Mutating a minibinder against acireductone dioxygenase

This site on acireductone dioxygenase from Nitrososphaeria posed a problem of mixed chemistry. Its strands presented backbone groups able to hydrogen-bond, alongside hydrophobic side chains interspersed with charged ones, and a binder had to accommodate them all. The structures and binding outcomes described here were predictions, with no affinity measurements behind them.

Target sequence: MDNIFDLDSMLLELNKKGNSSCSLDVLHNNSFEVGVLRLNPGQKDTQGPHSEDELYFVMEGKGLINILEKNHEIRKGSCIFVPSKTKHYFHGNKERLVVLYVFNVSKS

Starting minibinder: VELLDGPELPEAAREEGEKYAVAIFQFDDRGELVATMTRYTPDGRLVRVVRFSSSGSPEATAEDREVFERMLRRPIVQIALALLAAR

Co-folded model of the target and the binder:
């Protein structure tokens, strides 16, 4: 069914919204939420702390992730683990930053 | 950030000044996978940054290794390692 997601299609959908949205959820089941975050230069990452552990994988670009007031450099191929309830945001990208995200849904 | 009614450190990190940590996994320019783990106090202050790689982690204390090993056992981190190994 919807087991296959195409990154280019997801980015086209986000592009239709311009800078009014930075993320698109594409999968939500009993175990995971999966989606894409895209930041254009100057676009703010408006996410809040999450109740679950979160994994990020940088698909395109480079920049920074701020975690608890410390900046960490990231680039294509970086994988970031952020534990639950931890404030963080992406920034500092001078070109488009594309990040795949995965986080748990309450595992039952 | 104020943490009165907002985000707090994970509950496990609260209990003993515990081993709350974040990690960034990257390949270095030699192709070696390096994990950079940043540890925090329960109130969110930086304790130390520790690097782990196959060539060793000479600055890691026993506590650093325990925290890192506990992090690696989380299923979502195992997914991360599998993705990094894939082509």
């Amino acid at each position: 069914m919807d087991n296959i997601f195409d990154l280019d299609s997801m980015l086209l959908e986000l592009n239709k919204k311009g800078n009014s949205s930075c993320s698109l959820d594409v999968l939500h089941n009993n175990s995971f939420e999966v989606g894409v975050l895209r930041l254009n230069p100057g676009q703010k990452d408006t996410q809040g702390p999450h109740s679950e552990d979160e994994l990020y994988f940088v698909m395109e670009g480079k920049g920074l992730i701020n975690i608890l007031e410390k900046n960490h450099e990231i680039r294509k191929g970086s994988c970031i683990f952020v534990p639950s309830k931890t404030k963080h945001y992406f920034h500092g990208n001078k070109e488009r930053l594309v990040v795949l995200y995965v986080f748990n849904v309450s595992k039952s | 950030v104020e943490l009165l009614d907002g985000p707090e450190l994970p509950e496990a990190a609260r209990e003993e000044g515990e081993k709350y940590a974040v990690a960034i996994f990257q390949f270095d320019d030699r192709g070696e996978l390096v994990a950079t783990m940043t540890r925090y106090t329960p109130d969110g202050r930086l304790v130390r940054v520790v690097r782990f790689s196959s060539s060793g982690s000479p600055e890691a204390t026993a506590e650093d290794r325990e925290v890192f090993e506990r992090m690696l056992r989380r299923p979502i981190v195992q997914i991360a390692l599998a993705l990094l190994a894939a082509r």

The 87-residue binder paired its first strand with the backbone of target C79 and F81, and laid its second helix across target F32, L55 and F57. Each candidate was made from the template, the best design so far, and compared with it. Residues belong to the binder unless marked as the target's.

The first candidate combined A21K and L83K. Strand residue A21 grazed target F81 and P83, while L83, in the second helix, had no consistent partner. Predicted affinity decreased sharply. No reliable complex emerged, perhaps because the added charges sat poorly near hydrophobic surfaces, though either mutation could have been responsible.

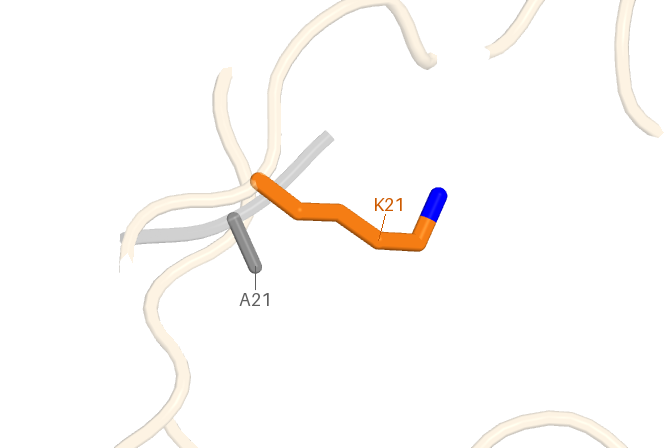
A21K, with no target residue near enough to draw; close-ups show old side chains in gray, new ones in orange and target residues in blue. These views use one predicted model apiece and draw its polar contacts as dashes; the text counts only contacts that most of the models share.

P7Y, A21L and Q26T came next. Loop residue P7 brushed target K85, A21 lay at the interface's fringe, and strand residue Q26 packed against and hydrogen-bonded to target S78. This candidate scored far below the template and could not be placed with confidence. Threonine may have been too short to replace glutamine, but its effect was not isolated.

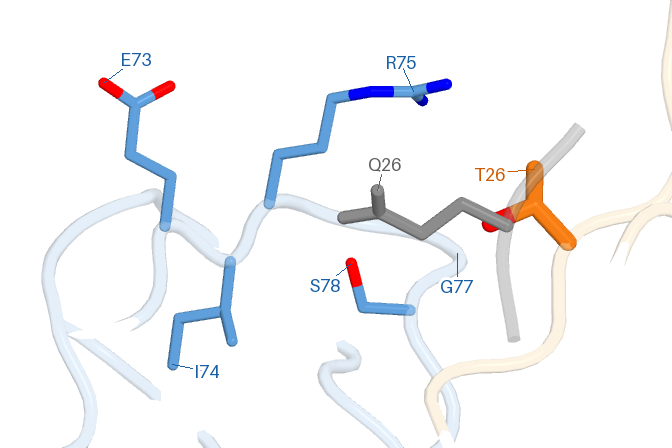
Q26T beside target E73, R75 and S78.

P7M changed the same loop, together with L84Q in the second helix, where leucine rested on target F57 and C79. The pair was predicted to bind worse, and the binding mode became uncertain. A polar amide plausibly suited that hydrophobic patch less well.

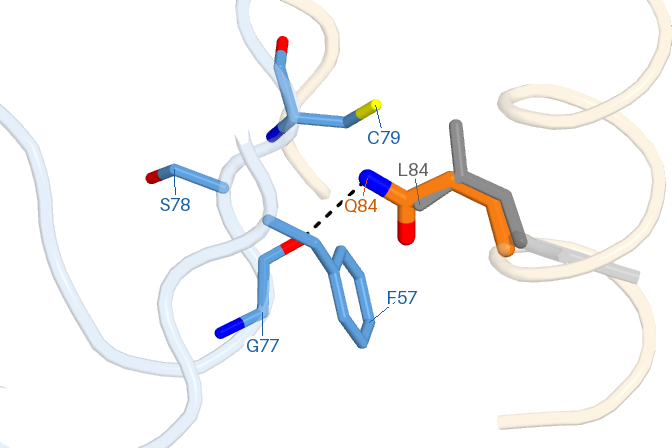
L84Q with target F57 and C79.

F27Y was paired with R74T. The backbone of F27 hydrogen-bonded to target R75, while loop residue R74 formed a salt bridge with target D53 and leaned on target F81. Predicted affinity was essentially unchanged, so the template stayed. Y27 kept the backbone bond, T74 only skimmed target D53, and F25 gained packing against target C79. The salt bridge appeared dispensable.

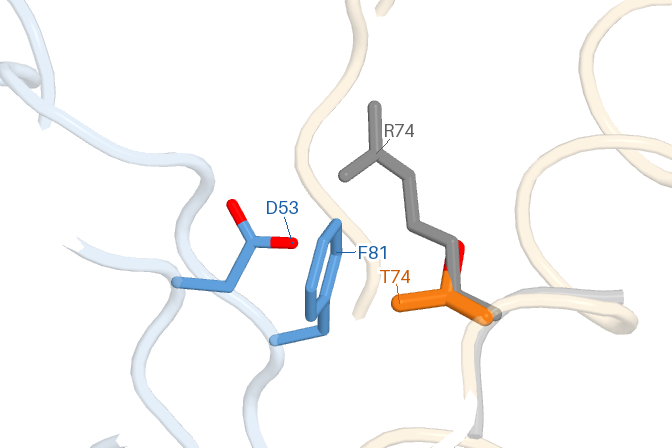
R74T near target D53 and F81.

I24L, Q26R and I76V altered both strand and helix. I24 contacted target H72 and I80, Q26 engaged target S78, and I76 nestled among target D53, E54, L55, F81 and V102. The result was expected to be a much weaker binder. With no dependable complex to inspect, contacts could not identify the cause.

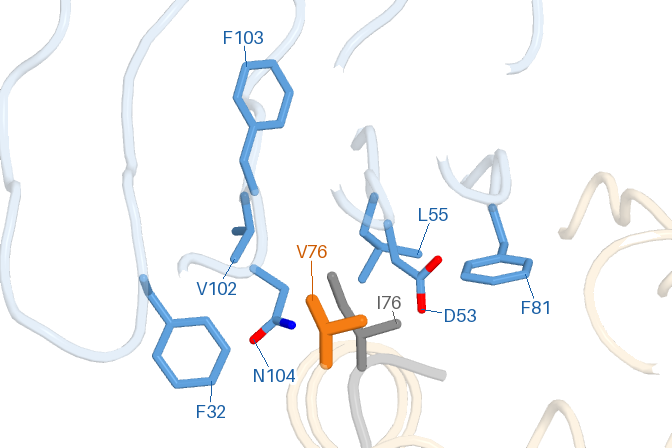
I76V among target D53, L55, F81 and V102.

I24Q and F25Y replaced strand neighbors, one lying against target H72 and I80, the other pairing its backbone with target C79. Predicted affinity decreased steeply, leaving no credible bound arrangement. Both mutations added polar groups, which may have been costly to bury.

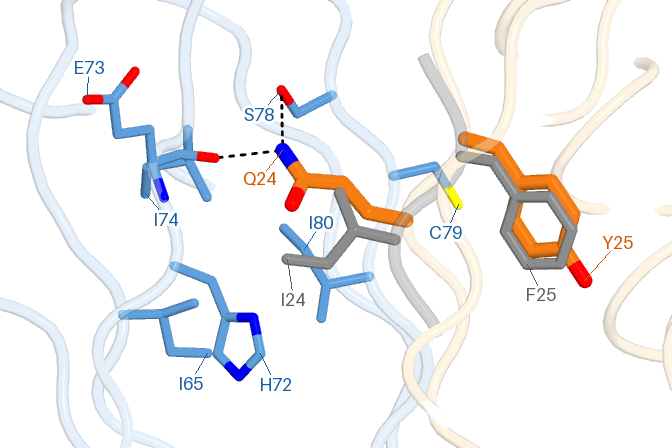
I24Q and F25Y with target H72, C79 and I80.

Another candidate carried Y20I, I24V and I76L. Strand residue Y20 touched target L68, P83 and T86, hydrogen-bonding to the threonine; I24 met target H72 and I80, and I76 occupied the patch around target L55. It scored above the starting design and became the template. I20 retained only target L68, and V24 only target I80, while L76 exchanged target F81 for N104. F25 also gained packing with target C79, and Y40 a hydrogen bond to target H72. The reshaped hydrophobic side chains may have seated the binder better, though none earned individual credit.

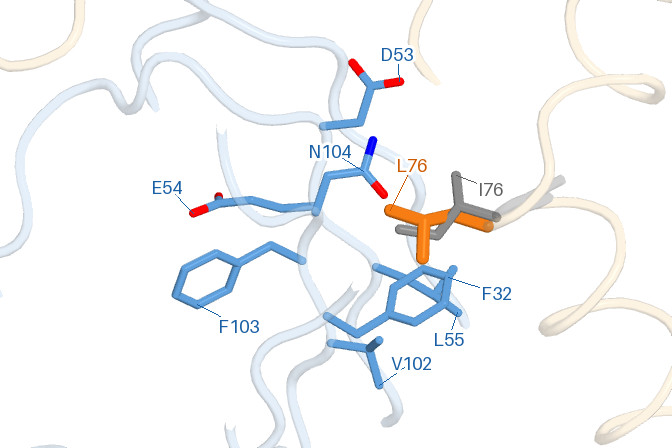
I76L among target D53, E54, L55, V102 and N104.

L76E then replaced the leucine lying against target D53, E54, L55, V102 and N104. This mutation was expected to reduce affinity greatly, and no convincing complex formed. A carboxylate probably suffered both from burial and from repulsion by the target's acidic residues.

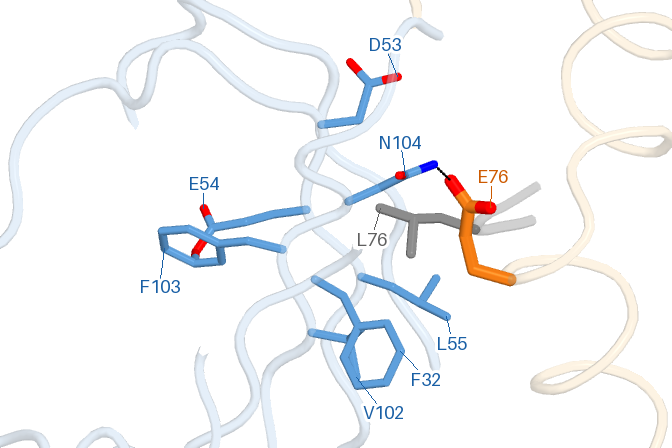
L76E with target D53, E54, L55 and V102.

R74N revisited the arginine that bridged to target D53 and touched target F81. Predicted affinity increased, and the mutation was carried forward. Asparagine hydrogen-bonded to target D53 and preserved the aromatic contact, while A80 gained packing against target C79. A compact amide seemingly satisfied both partners, which threonine had not, without having to immobilize a long side chain.

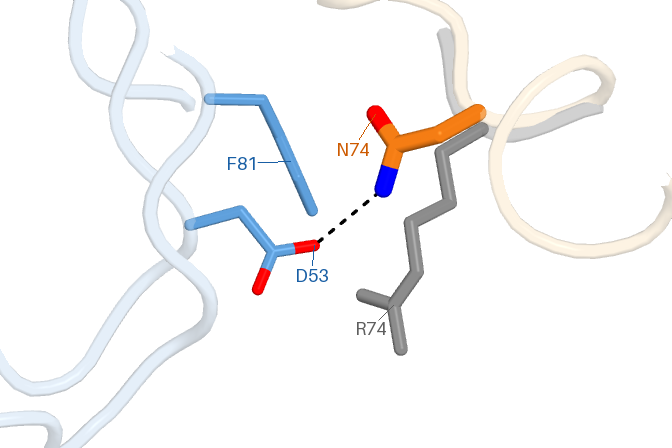
R74N beside target D53 and F81.

A23L, F27Y and T61D were tried together. A23 and F27 made backbone hydrogen bonds to target F81 and R75, respectively, whereas loop residue T61 had no regular contact. The candidate scored level with the template and was set aside. Both bonds survived, as backbone interactions often do. Q26 gained a hydrogen bond to the backbone of target E73, possibly offset by V22 losing touch with target P83.

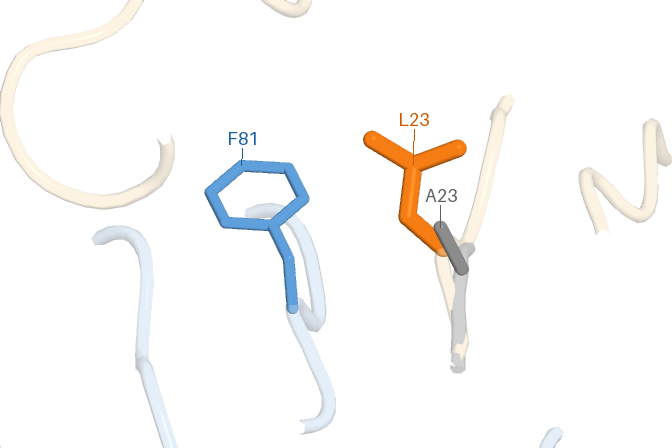
A23L next to target F81.

L76M and A80M lengthened two helix residues: L76, which spanned target D53, E54, L55, V102 and N104, and A80, which faced target L55 and C79. The candidate was predicted to bind worse. M76 left target D53 and E54 and picked up target F103, while M80 added target F57. New contacts did not guarantee a better fit, perhaps because the methionines crowded the helix face.

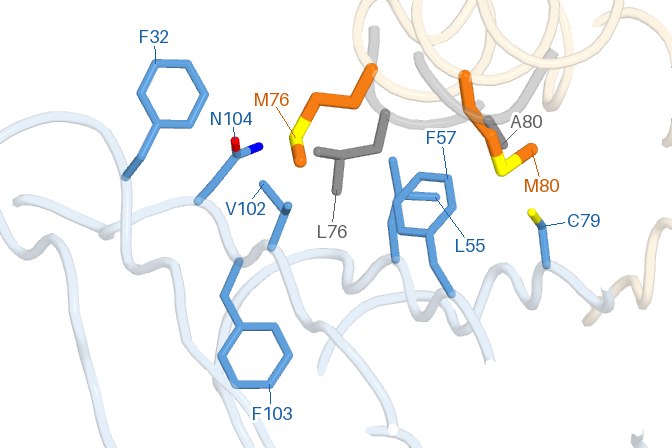
L76M and A80M with target L55, F57, C79 and F103.

A21V was combined with A23L. A21 grazed target F81 and P83, and A23 paired with the backbone of target F81. These mutations were expected to enhance affinity, and both entered the template. Their own contacts stayed the same. Q26 acquired a hydrogen bond to the backbone of target E73 and lost one to target R75, while V22 and Y40 lost packing with target P83 and K70, respectively. The contacts did not explain the gain, although both new residues generally favor strands more than alanine does.

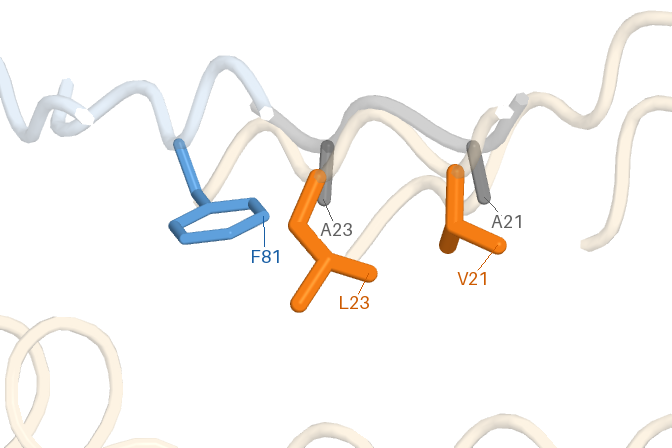
A21V and A23L near target F81.

L23A and V24L followed, at the residue paired with target F81 and its neighbor against target H72 and I80. Predicted affinity decreased. A23 kept the backbone bond, but L24 touched only target I80, and T38 lost target K70. Leucine may have fitted less well than the beta-branched valine, though the return to alanine could also have mattered.

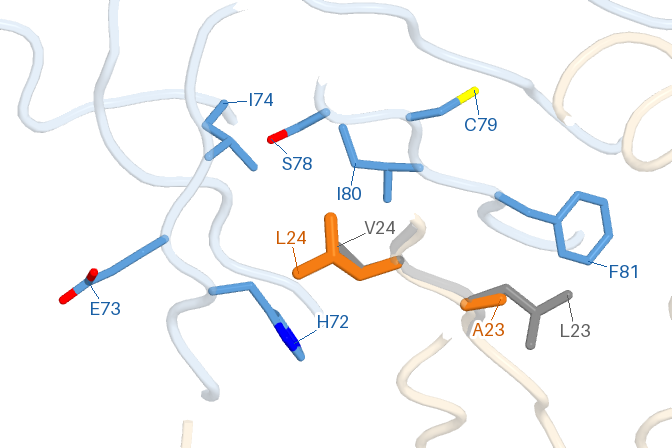
L23A and V24L with target H72, I80 and F81.

E16A removed a loop charge that made no lasting contact with the target. The candidate scored about the same and was not retained. Alanine made no such contact either, suggesting that this position contributed little.

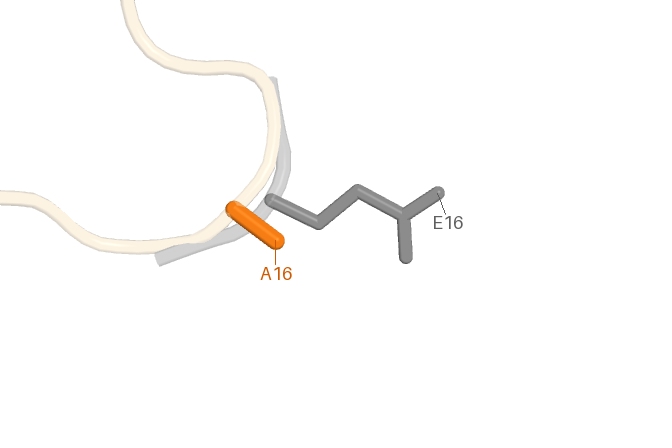
E16A, with no target residue close enough to show.

I79L changed a helix residue resting against target F32 and L55. Predicted affinity held steady, and the template kept isoleucine. Leucine contacted target L55 and V102, apparently trading one hydrophobic partner for a comparable one.

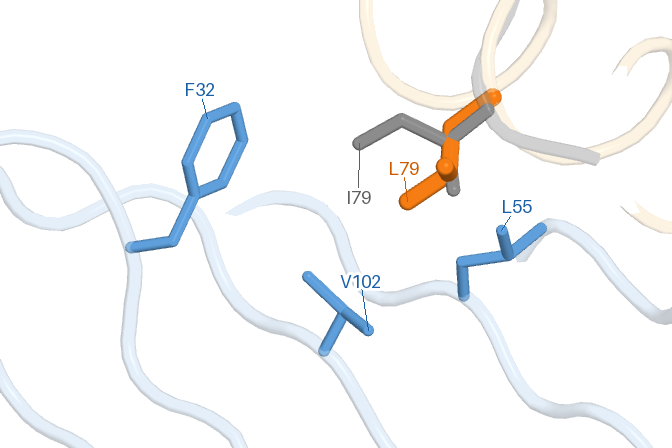
I79L among target F32, L55 and V102.

V1L accompanied F25K. The terminal V1 had no stable partner, whereas F25 both packed against target C79 and paired with its backbone. This candidate was expected to be a far weaker binder, and its placement was unresolved. Exchanging an interface ring for a charge seemed the likelier cause.

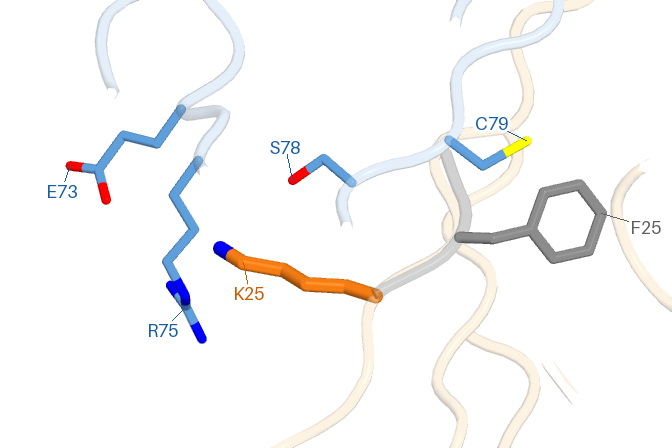
F25K beside target E73, R75, S78 and C79.

L23A and V24L returned with I79A, altering the strand along target F81, H72 and I80 and the helix against target F32 and L55. The combination scored far below the template. A23 kept its backbone bond, L24 again touched only target I80, and A79 fell out of contact. L76 lost target V102 and N104, and A80 lost target C79, although Q26 gained packing with target R75. Since the strand pair alone had cost less, bulk at position 79 probably helped seat the helix.

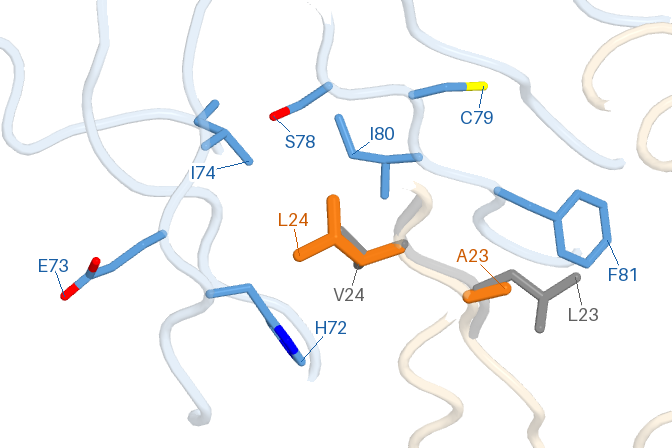
L23A and V24L alongside target H72, C79, I80 and F81.

A80K replaced the small helix residue facing target L55 and C79. The candidate was predicted to bind much worse and yielded no trustworthy complex. Lysine was probably too long and too charged for this close hydrophobic contact.

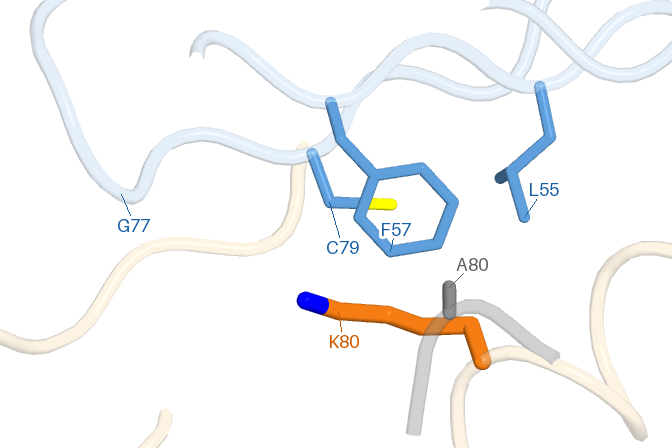
A80K with target L55, F57, G77 and C79.

The best design overall carried Y20I, A21V, A23L, I24V, R74N and I76L, and was predicted to bind far better than the start.

Final sequence: VELLDGPELPEAAREEGEKIVVLVFQFDDRGELVATMTRYTPDGRLVRVVRFSSSGSPEATAEDREVFERMLRNPLVQIALALLAAR

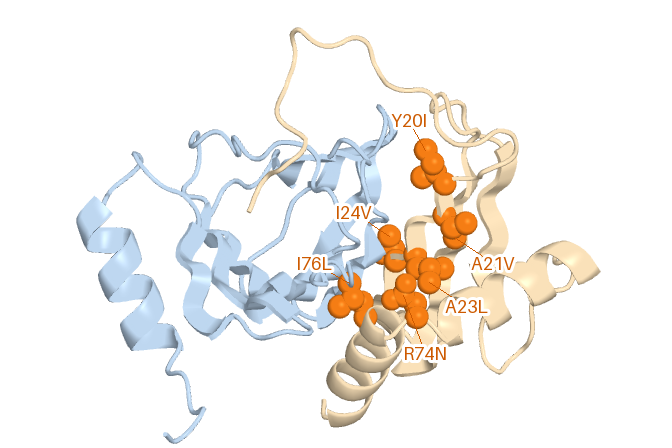
The final complex, with the target pale blue, the binder pale orange and side chains differing from the start as orange spheres.

The predictions favored a strand whose backbone at positions 23, 25 and 27 bonded to target F81, C79 and R75. The preferred version had aliphatic side chains from 20 through 24, phenylalanine at 25, and glutamine at 26 reaching target S78 and E73. Beside it, T38 and Y40 covered target K70 and L68, while a short amide at 74 suited target D53.

On the second helix, the predictions favored a fitted hydrophobic face: leucine at 76 and 84, isoleucine or leucine at 79, and alanine at 80. They argued most directly against glutamate at 76, lysine at 80 and shrinking 79. From combined mutations only, they also discouraged more polar residues at 21, 24, 25, 83 and 84, leucine at 24, replacing Q26, and paired methionines at 76 and 80.